User: The target is a cupin from Actinomycetota, possibly one domain of a larger protein. Its sequence: MKPELKSLDEPDQTPDLPRSIVQVVTLDGHSIMRLELEEGWRWSNDWRPVVKTASCRVPHDGLILSGTLHFEMDDGSSIDCTPGTVYSIPAGHDAWVVGAEPVRAIHWSHPSSK

The starting antibody Fv: VH: QVQLVQSGAEVKKPGASVKVSCKASGYIYSNSRYHWVRQAPGQGLEYMGWIIRRYGYTNYAQKFQGRVTMTRDTSISTVYMEVRRLRSDDTAVYYCATRVEFGYVWGQGTLVTVSS VL: DIVMTQSPSSLSASVGDRVTITCRASQNVGNFLHWYQHEPGKAPKLLIYAADNLAGGVTSRFSGSGSGTDFTLTISTLQPEDFATYYCLQTLGKPHTFGGGTKVDIK

Predicted complex (target, then binder):
Amino acid sequence: MKPELKSLDEPDQTPDLPRSIVQVVTLDGHSIMRLELEEGWRWSNDWRPVVKTASCRVPHDGLILSGTLHFEMDDGSSIDCTPGTVYSIPAGHDAWVVGAEPVRAIHWSHPSSK
Amino acid sequence: QVQLVQSGAEVKKPGASVKVSCKASGYIYSNSRYHWVRQAPGQGLEYMGWIIRRYGYTNYAQKFQGRVTMTRDTSISTVYMEVRRLRSDDTAVYYCATRVEFGYVWGQGTLVTVSS
Amino acid sequence: DIVMTQSPSSLSASVGDRVTITCRASQNVGNFLHWYQHEPGKAPKLLIYAADNLAGGVTSRFSGSGSGTDFTLTISTLQPEDFATYYCLQTLGKPHTFGGGTKVDIK
Repeated sequence: MKPELKSLDEPDQTPDLPRSIVQVVTLDGHSIMRLELEEGWRWSNDWRPVVKTASCRVPHDGLILSGTLHFEMDDGSSIDCTPGTVYSIPAGHDAWVVGAEPVRAIHWSHPSSK
Repeated sequence: QVQLVQSGAEVKKPGASVKVSCKASGYIYSNSRYHWVRQAPGQGLEYMGWIIRRYGYTNYAQKFQGRVTMTRDTSISTVYMEVRRLRSDDTAVYYCATRVEFGYVWGQGTLVTVSS
Repeated sequence: DIVMTQSPSSLSASVGDRVTITCRASQNVGNFLHWYQHEPGKAPKLLIYAADNLAGGVTSRFSGSGSGTDFTLTISTLQPEDFATYYCLQTLGKPHTFGGGTKVDIK
């Protein structure tokens, strides 16, 4: 293994997703992404038409930098993630920005989903 | 209703620079990505790069890296695209575009002619 | 760069025909594939976004299918106003890239 360095300001991918900025780097097979989600953003409204699954099938480990991101699991359970929180969200969820403040977050590959 | 209005046609000599403006009217998301695309006579559409107006983050296609600079002035809802060291094969119509929900709004195009 | 290969590069068809255009990506682009109609002297017009979603204000005779690397644009009943060049665009990779275009001529 060699050390590797990348900047989210020079991402490997910048997928064009509605109402958001998404910047992705890949380091040794791990994906790290920086997200900015606008007020009113909801995965099922804004990203589902592009991703094309009934709910988000990607598990996330993440950190909220600002704003509040709500997750609703397929089983109906839910959680609000607020600034400074670190969370692990399983596959099978919807999500949306709570309130007027945009969400800024870092997400990275869940260890089991490499 | 969102509109993108580009600056007018330009005629330039080889070696010069050109800077095309793209002004938005109407509401656009604060982190909207503005794309620049060109079409030379008899050629297909060629993607040049994008700029995020709010932050000034840019991405350039490899062919244009080092010759193209995209900038913005958020106070007047305008992005700019500059091509330096123009060659005759830079003659093209240059378009800006930005996303509006699930569609795009395009500027009217700016013809840049590079001739001796 | 992700190379987008369109087929055919041109075709001739009659009004009323069903037209199929394909686009193949050199790498998996997921559903980040869009179809544009373009006439010289006009701005490009978005027809299909994210592989198969009809863009607002676009007639339902246009449809898209595919994901990953292989995508298809279909015009179910060709009309005189469909005489244009069609491009696919991928928006996953850095940079975004267009296909080479497919010119549709009406016989």

Where is the site?

Expert: It covers the D9–R19 loop, strand residues I21–Q23 and E36, nearby E38, and a mostly helical patch from N45 to K52. Target residues carry no prefix, while H: and L: mark the antibody's heavy and light chains, each numbered sequentially. Every structure here is computed, and every verdict on binding comes from a prediction, not a measurement. Each round is compared with the template, the best design so far.

User: Round one is L:A50L, in CDR-L2. What happens?

Expert: L:A50 rests against V50, and its backbone hydrogen-bonds to K52. With leucine, predicted binding is far weaker, and no reliable pose emerges. The branched side chain probably needs more room than this spot offers.

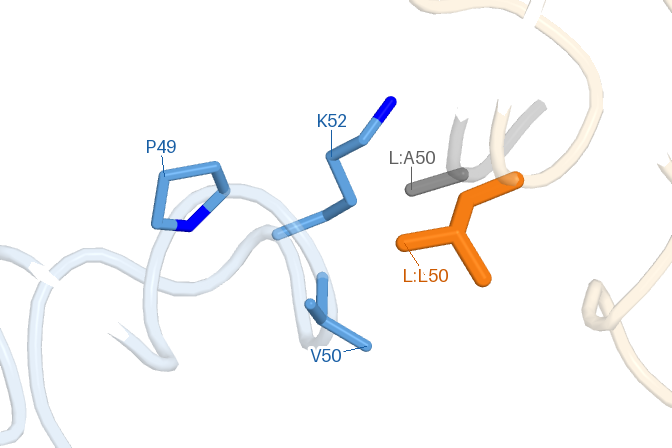
L:A50L near P49, V50 and K52, with the old side chain gray, the new one orange and target residues blue, as in all the close-ups. The close-ups each come from a single predicted structure, whose polar contacts are dashed; the discussion ignores those that don't recur across predictions.

User: What about L:A50Q, at that same spot beside V50 and K52?

Expert: This is a poorer predicted binder. Glutamine keeps both of alanine's contacts, but L:N31 slips off K52, L:F32 off D16 and H:Y29 off E38, while H:N31 and H:R33 gain contacts. A flexible chain may fit more easily than leucine yet still displace the interface. The starting design remains the template.

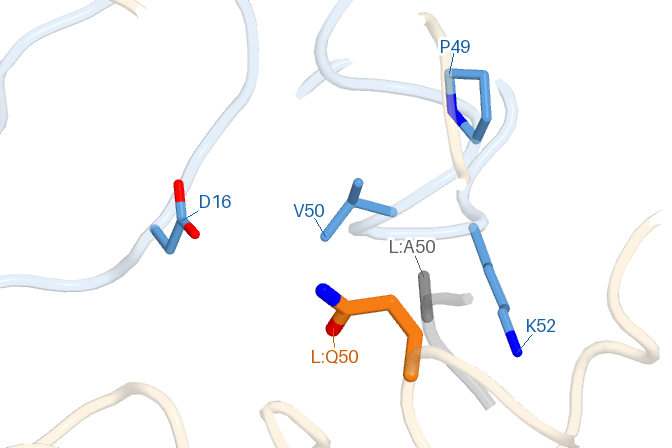
L:A50Q with D16, P49, V50 and K52.

User: And H:Y55D, in CDR-H2?

Expert: The tyrosine lies against I21 and E36 and hydrogen-bonds to the latter. Replacing it is predicted to be harmless, though no improvement. Aspartate makes no lasting contact, and H:R54 ends up near the target's like-charged R104. The tyrosine stays, but its contacts appear dispensable.

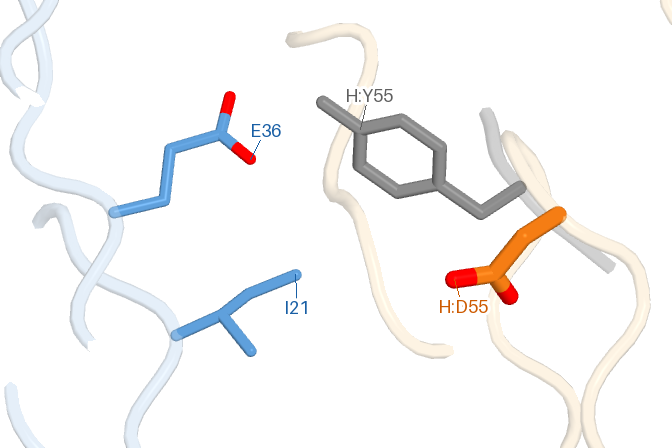
H:Y55D with I21 and E36.

User: How does H:Y104H fare in CDR-H3?

Expert: H:Y104 hydrogen-bonds to D16. Predicted binding is about the same with histidine, so the template stands. The shorter residue loses steady contact, while H:N31 reaches S20 and H:R33 adds contacts with T14 and P15. These may compensate, or the salt bridge from H:R99 may serve D16 well enough.

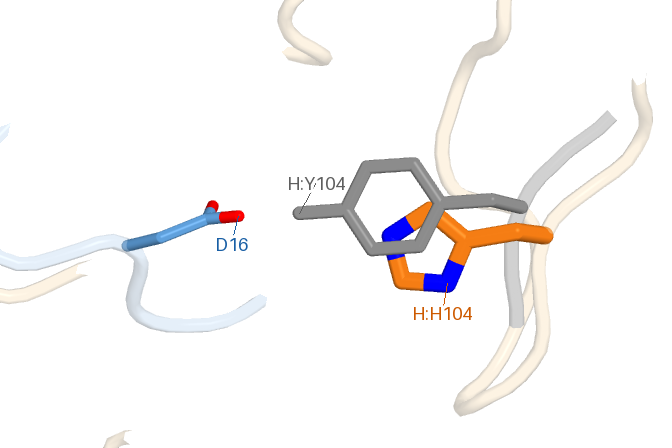
H:Y104H with D16.

User: What does L:L92P do in CDR-L3?

Expert: The leucine sits against Q13 and P15. The substitution brings a large predicted loss, and the complex cannot be modelled with confidence. Proline restricts the backbone and has no amide hydrogen, so it may distort the stretch where neighboring L:T91 pairs with the backbone of D16.

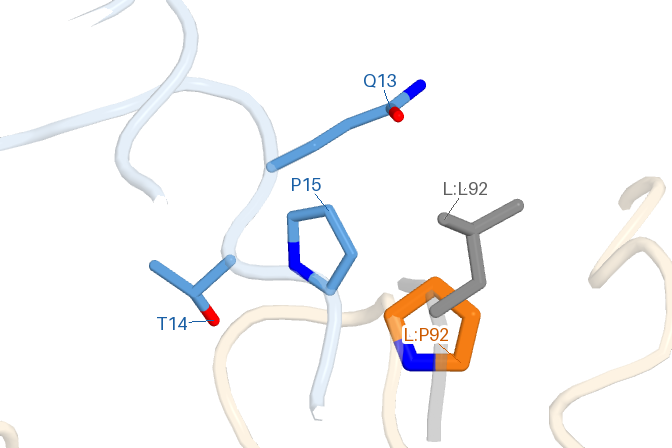
L:L92P with Q13, T14 and P15.

User: Suppose L:F32T and L:D52M come together?

Expert: L:F32, in CDR-L1, nestles among P15, D16, L17 and V50, and L:D52 forms a salt bridge with K52. The pair is predicted to be very harmful, leaving no dependable pose. Threonine offers much less nonpolar surface and methionine has no charge, but this round cannot divide the blame.

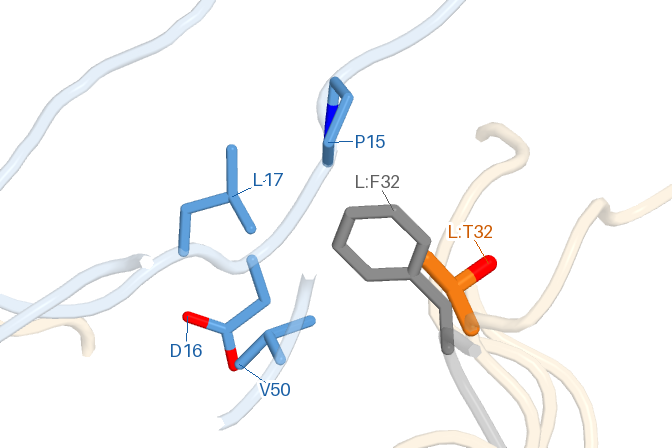
L:F32T with P15, D16, L17 and V50.

User: What comes of L:K94R, in CDR-L3?

Expert: The lysine only grazes E10, P11 and D12. With arginine, predicted binding is stronger, and this design becomes the template. L:R94 lies against E10 and P11 and hydrogen-bonds to the P11 backbone. Since the charge is unchanged, the likely advantage is a broader, flat side-chain tip that settles onto the loop.

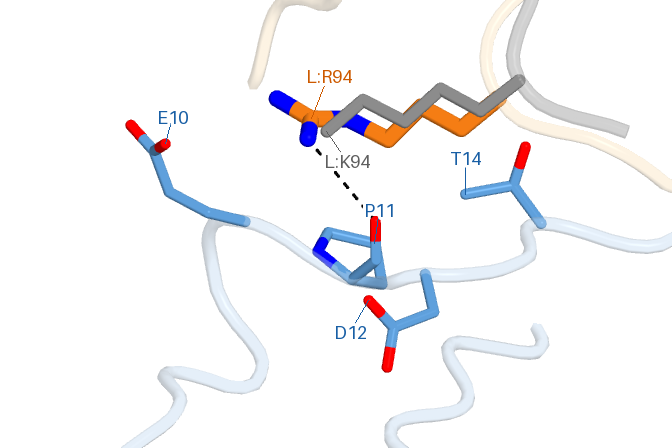
L:K94R with E10, P11, D12 and T14.

User: And L:L92F on that template?

Expert: Here the leucine touches Q13 and P15 and shares a backbone hydrogen bond with T14. The result is a predicted loss, so leucine stays. Phenylalanine preserves all those contacts, though a salt bridge between H:R54 and E36 disappears. The ring may fit less comfortably, but the local contacts do not show why.

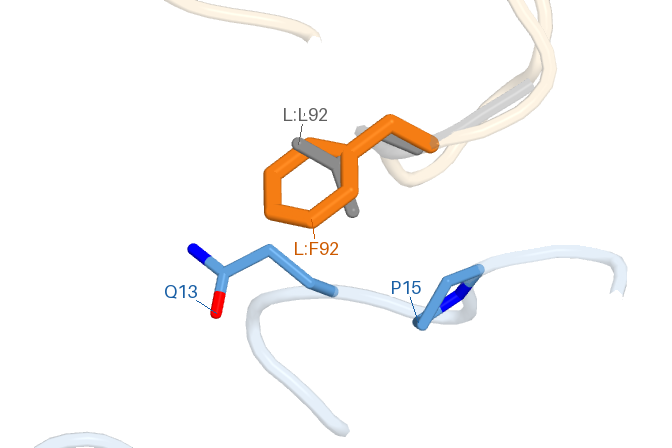
L:L92F with Q13 and P15.

User: How about H:Y57L, in CDR-H2?

Expert: H:Y57 just brushes Q23 and R34. The substitution is predicted to be helpful and joins the template. Leucine packs against D9 instead, perhaps because a more compact side chain sits better beside that loop. The bridge from H:R54 to E36 vanishes here too, so it seems inessential.

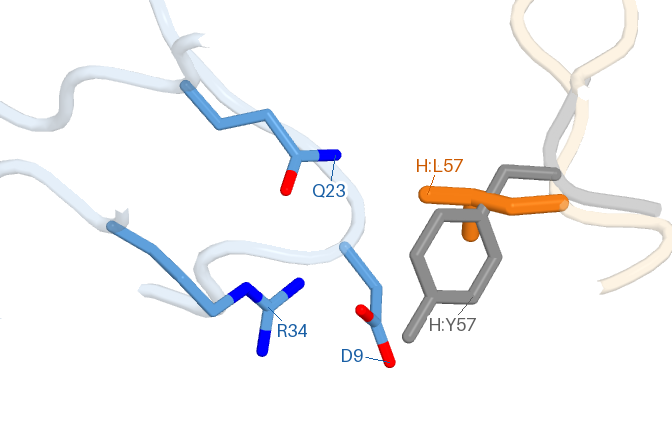
H:Y57L with D9, Q23 and R34.

User: What does L:L92F do with H:L57 in place?

Expert: The leucine still meets Q13, P15 and the T14 backbone. Once again, phenylalanine gives a poorer predicted binder and is not kept. Its own contacts match leucine's, but L:T91 stops packing against D16 while L:D52 packs against K52. Two templates giving the same answer suggest that the ring suits this position less well.

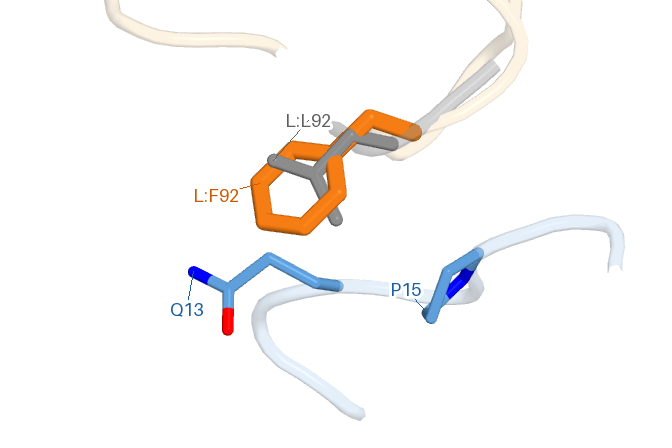
L:L92F with Q13 and P15.

User: What about H:S30R, in CDR-H1?

Expert: The serine has no regular partner on the target. Predicted binding is essentially unchanged, and so is the template. Arginine reaches the target's P102, but this peripheral contact apparently adds little.

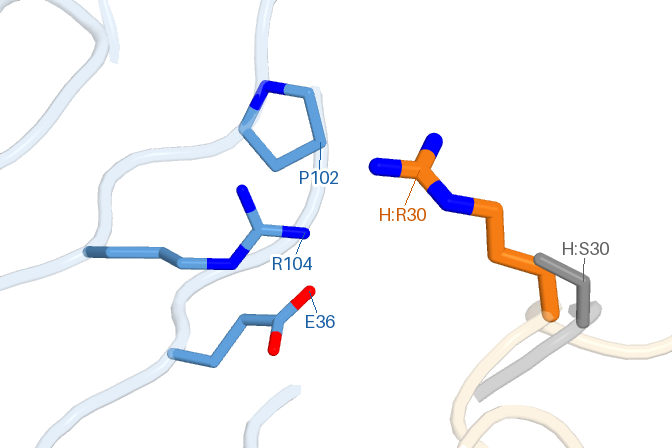
H:S30R with the target's E36, P102 and R104.

User: And H:Y29F together with L:H96Y?

Expert: H:Y29, in CDR-H1, leans on E38, while L:H96, in CDR-L3, hardly reaches T14 and D16. Together they give a predicted gain, and both enter the template. H:F29 touches R19 as well as E38, and L:Y96 packs against T14 and hydrogen-bonds to its backbone. Tyrosine's longer reach is a plausible cause, but neither substitution appears alone, so neither can take the credit.

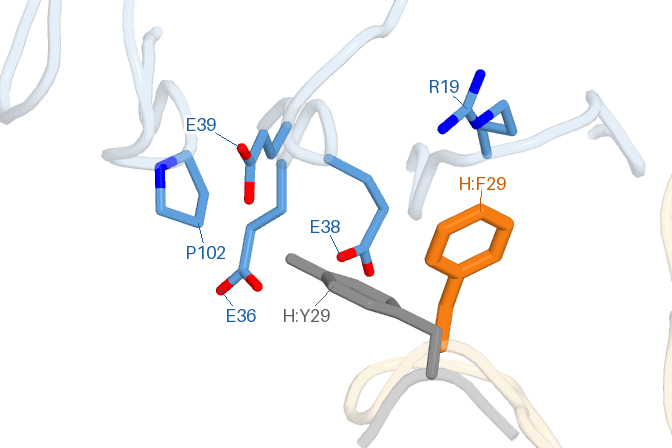
H:Y29F with R19, E36, E38, E39 and P102.

User: What if H:S30R is paired with L:F32Y?

Expert: H:S30 still has no steady contact, and L:F32 sits among P15, D16, L17 and V50. The combination is predicted to be harmless, with no benefit, and is not carried forward. Arginine skims E39, and tyrosine keeps all of phenylalanine's partners, although H:R99 loses its hydrogen bond to the D16 backbone. Retaining the ring probably preserves the packing.

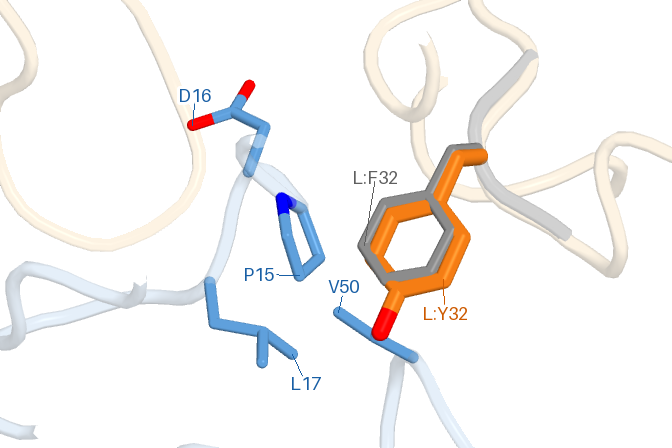
L:F32Y with P15, D16, L17 and V50.

User: And L:F32A by itself?

Expert: This removes the ring lying against P15, D16, L17 and V50. Predicted binding is much weaker, with no trustworthy pose, so phenylalanine stays. Alanine presumably leaves a gap where the ring links the loop to the helical patch. That fits the tolerance of tyrosine and suggests threonine could have accounted for the earlier paired loss.

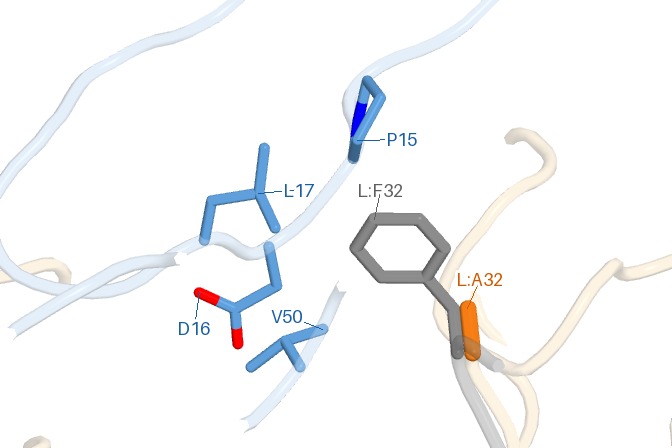
L:F32A with P15, D16, L17 and V50.

User: What happens with H:Y55N and L:R94F?

Expert: H:Y55 packs against E36 and hydrogen-bonds to it, while L:R94 covers E10 and P11 and bonds to the P11 backbone. Predicted binding stays about level, and the template is retained. Asparagine loses steady contact, as aspartate did, and phenylalanine packs against T14. H:R33 and H:N59 gain hydrogen bonds to T14 and the D9 backbone, but H:N31 loses one to E36, and H:R54 approaches the target's R104. These shifts may offset one another, and arginine's hydrogen bond looks replaceable in this setting.

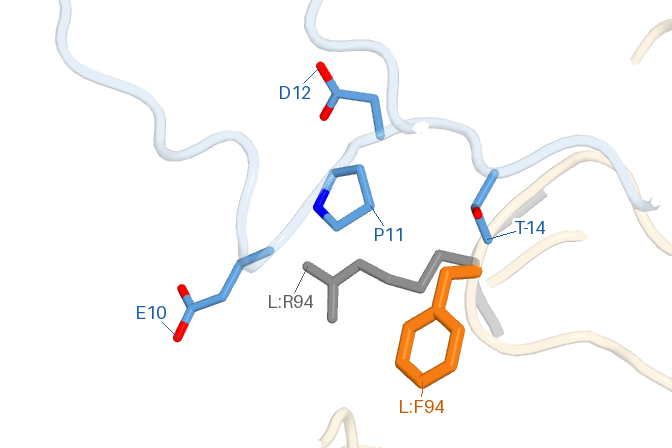
L:R94F with E10, P11, D12 and T14.

User: Which design is best overall?

Expert: The one carrying L:K94R, H:Y57L, H:Y29F and L:H96Y. It is a far better predicted binder than the start, with a confidently modelled interface. Its sequence: VH: QVQLVQSGAEVKKPGASVKVSCKASGYIFSNSRYHWVRQAPGQGLEYMGWIIRRYGLTNYAQKFQGRVTMTRDTSISTVYMEVRRLRSDDTAVYYCATRVEFGYVWGQGTLVTVSS VL: DIVMTQSPSSLSASVGDRVTITCRASQNVGNFLHWYQHEPGKAPKLLIYAADNLAGGVTSRFSGSGSGTDFTLTISTLQPEDFATYYCLQTLGRPYTFGGGTKVDIK

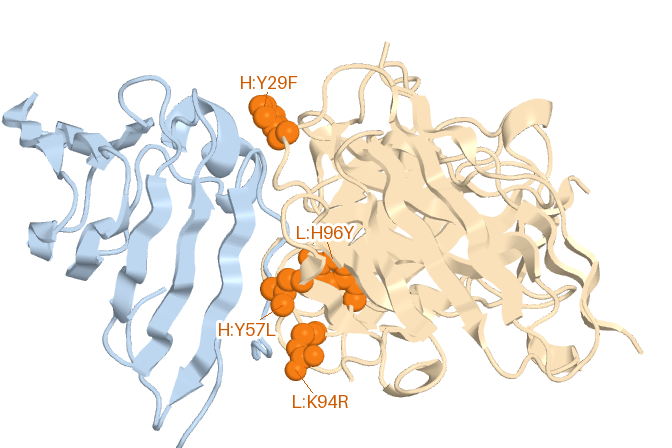
The final complex, with the target pale blue, the binder pale orange and the side chains that differ from the start as orange spheres.

User: So what does this target want from a binder?

Expert: The predictions favor a light chain that fits closely across the Q13–L17 stretch and the V50 patch. That means an aromatic ring at L:32, small alanine at L:50, and leucine at L:92, where the CDR-L3 backbone pairs with the target's loop. The modelled interface also holds D16 with H:R99, K52 with L:D52, and P18, D46 and P49 with H:F102, though no round isolates their contributions.

Around that core, the predicted gains come from residues that turn glancing contacts into closer ones: arginine at L:94 against E10 and P11, leucine at H:57 against D9, and, as a pair, tyrosine at L:96 on T14 with phenylalanine at H:29 on R19 and E38. H:30, H:55 and H:104 tolerate the substitutions tried, without benefit. The predictions argue against shrinking L:32, enlarging L:50, or putting proline or phenylalanine at L:92.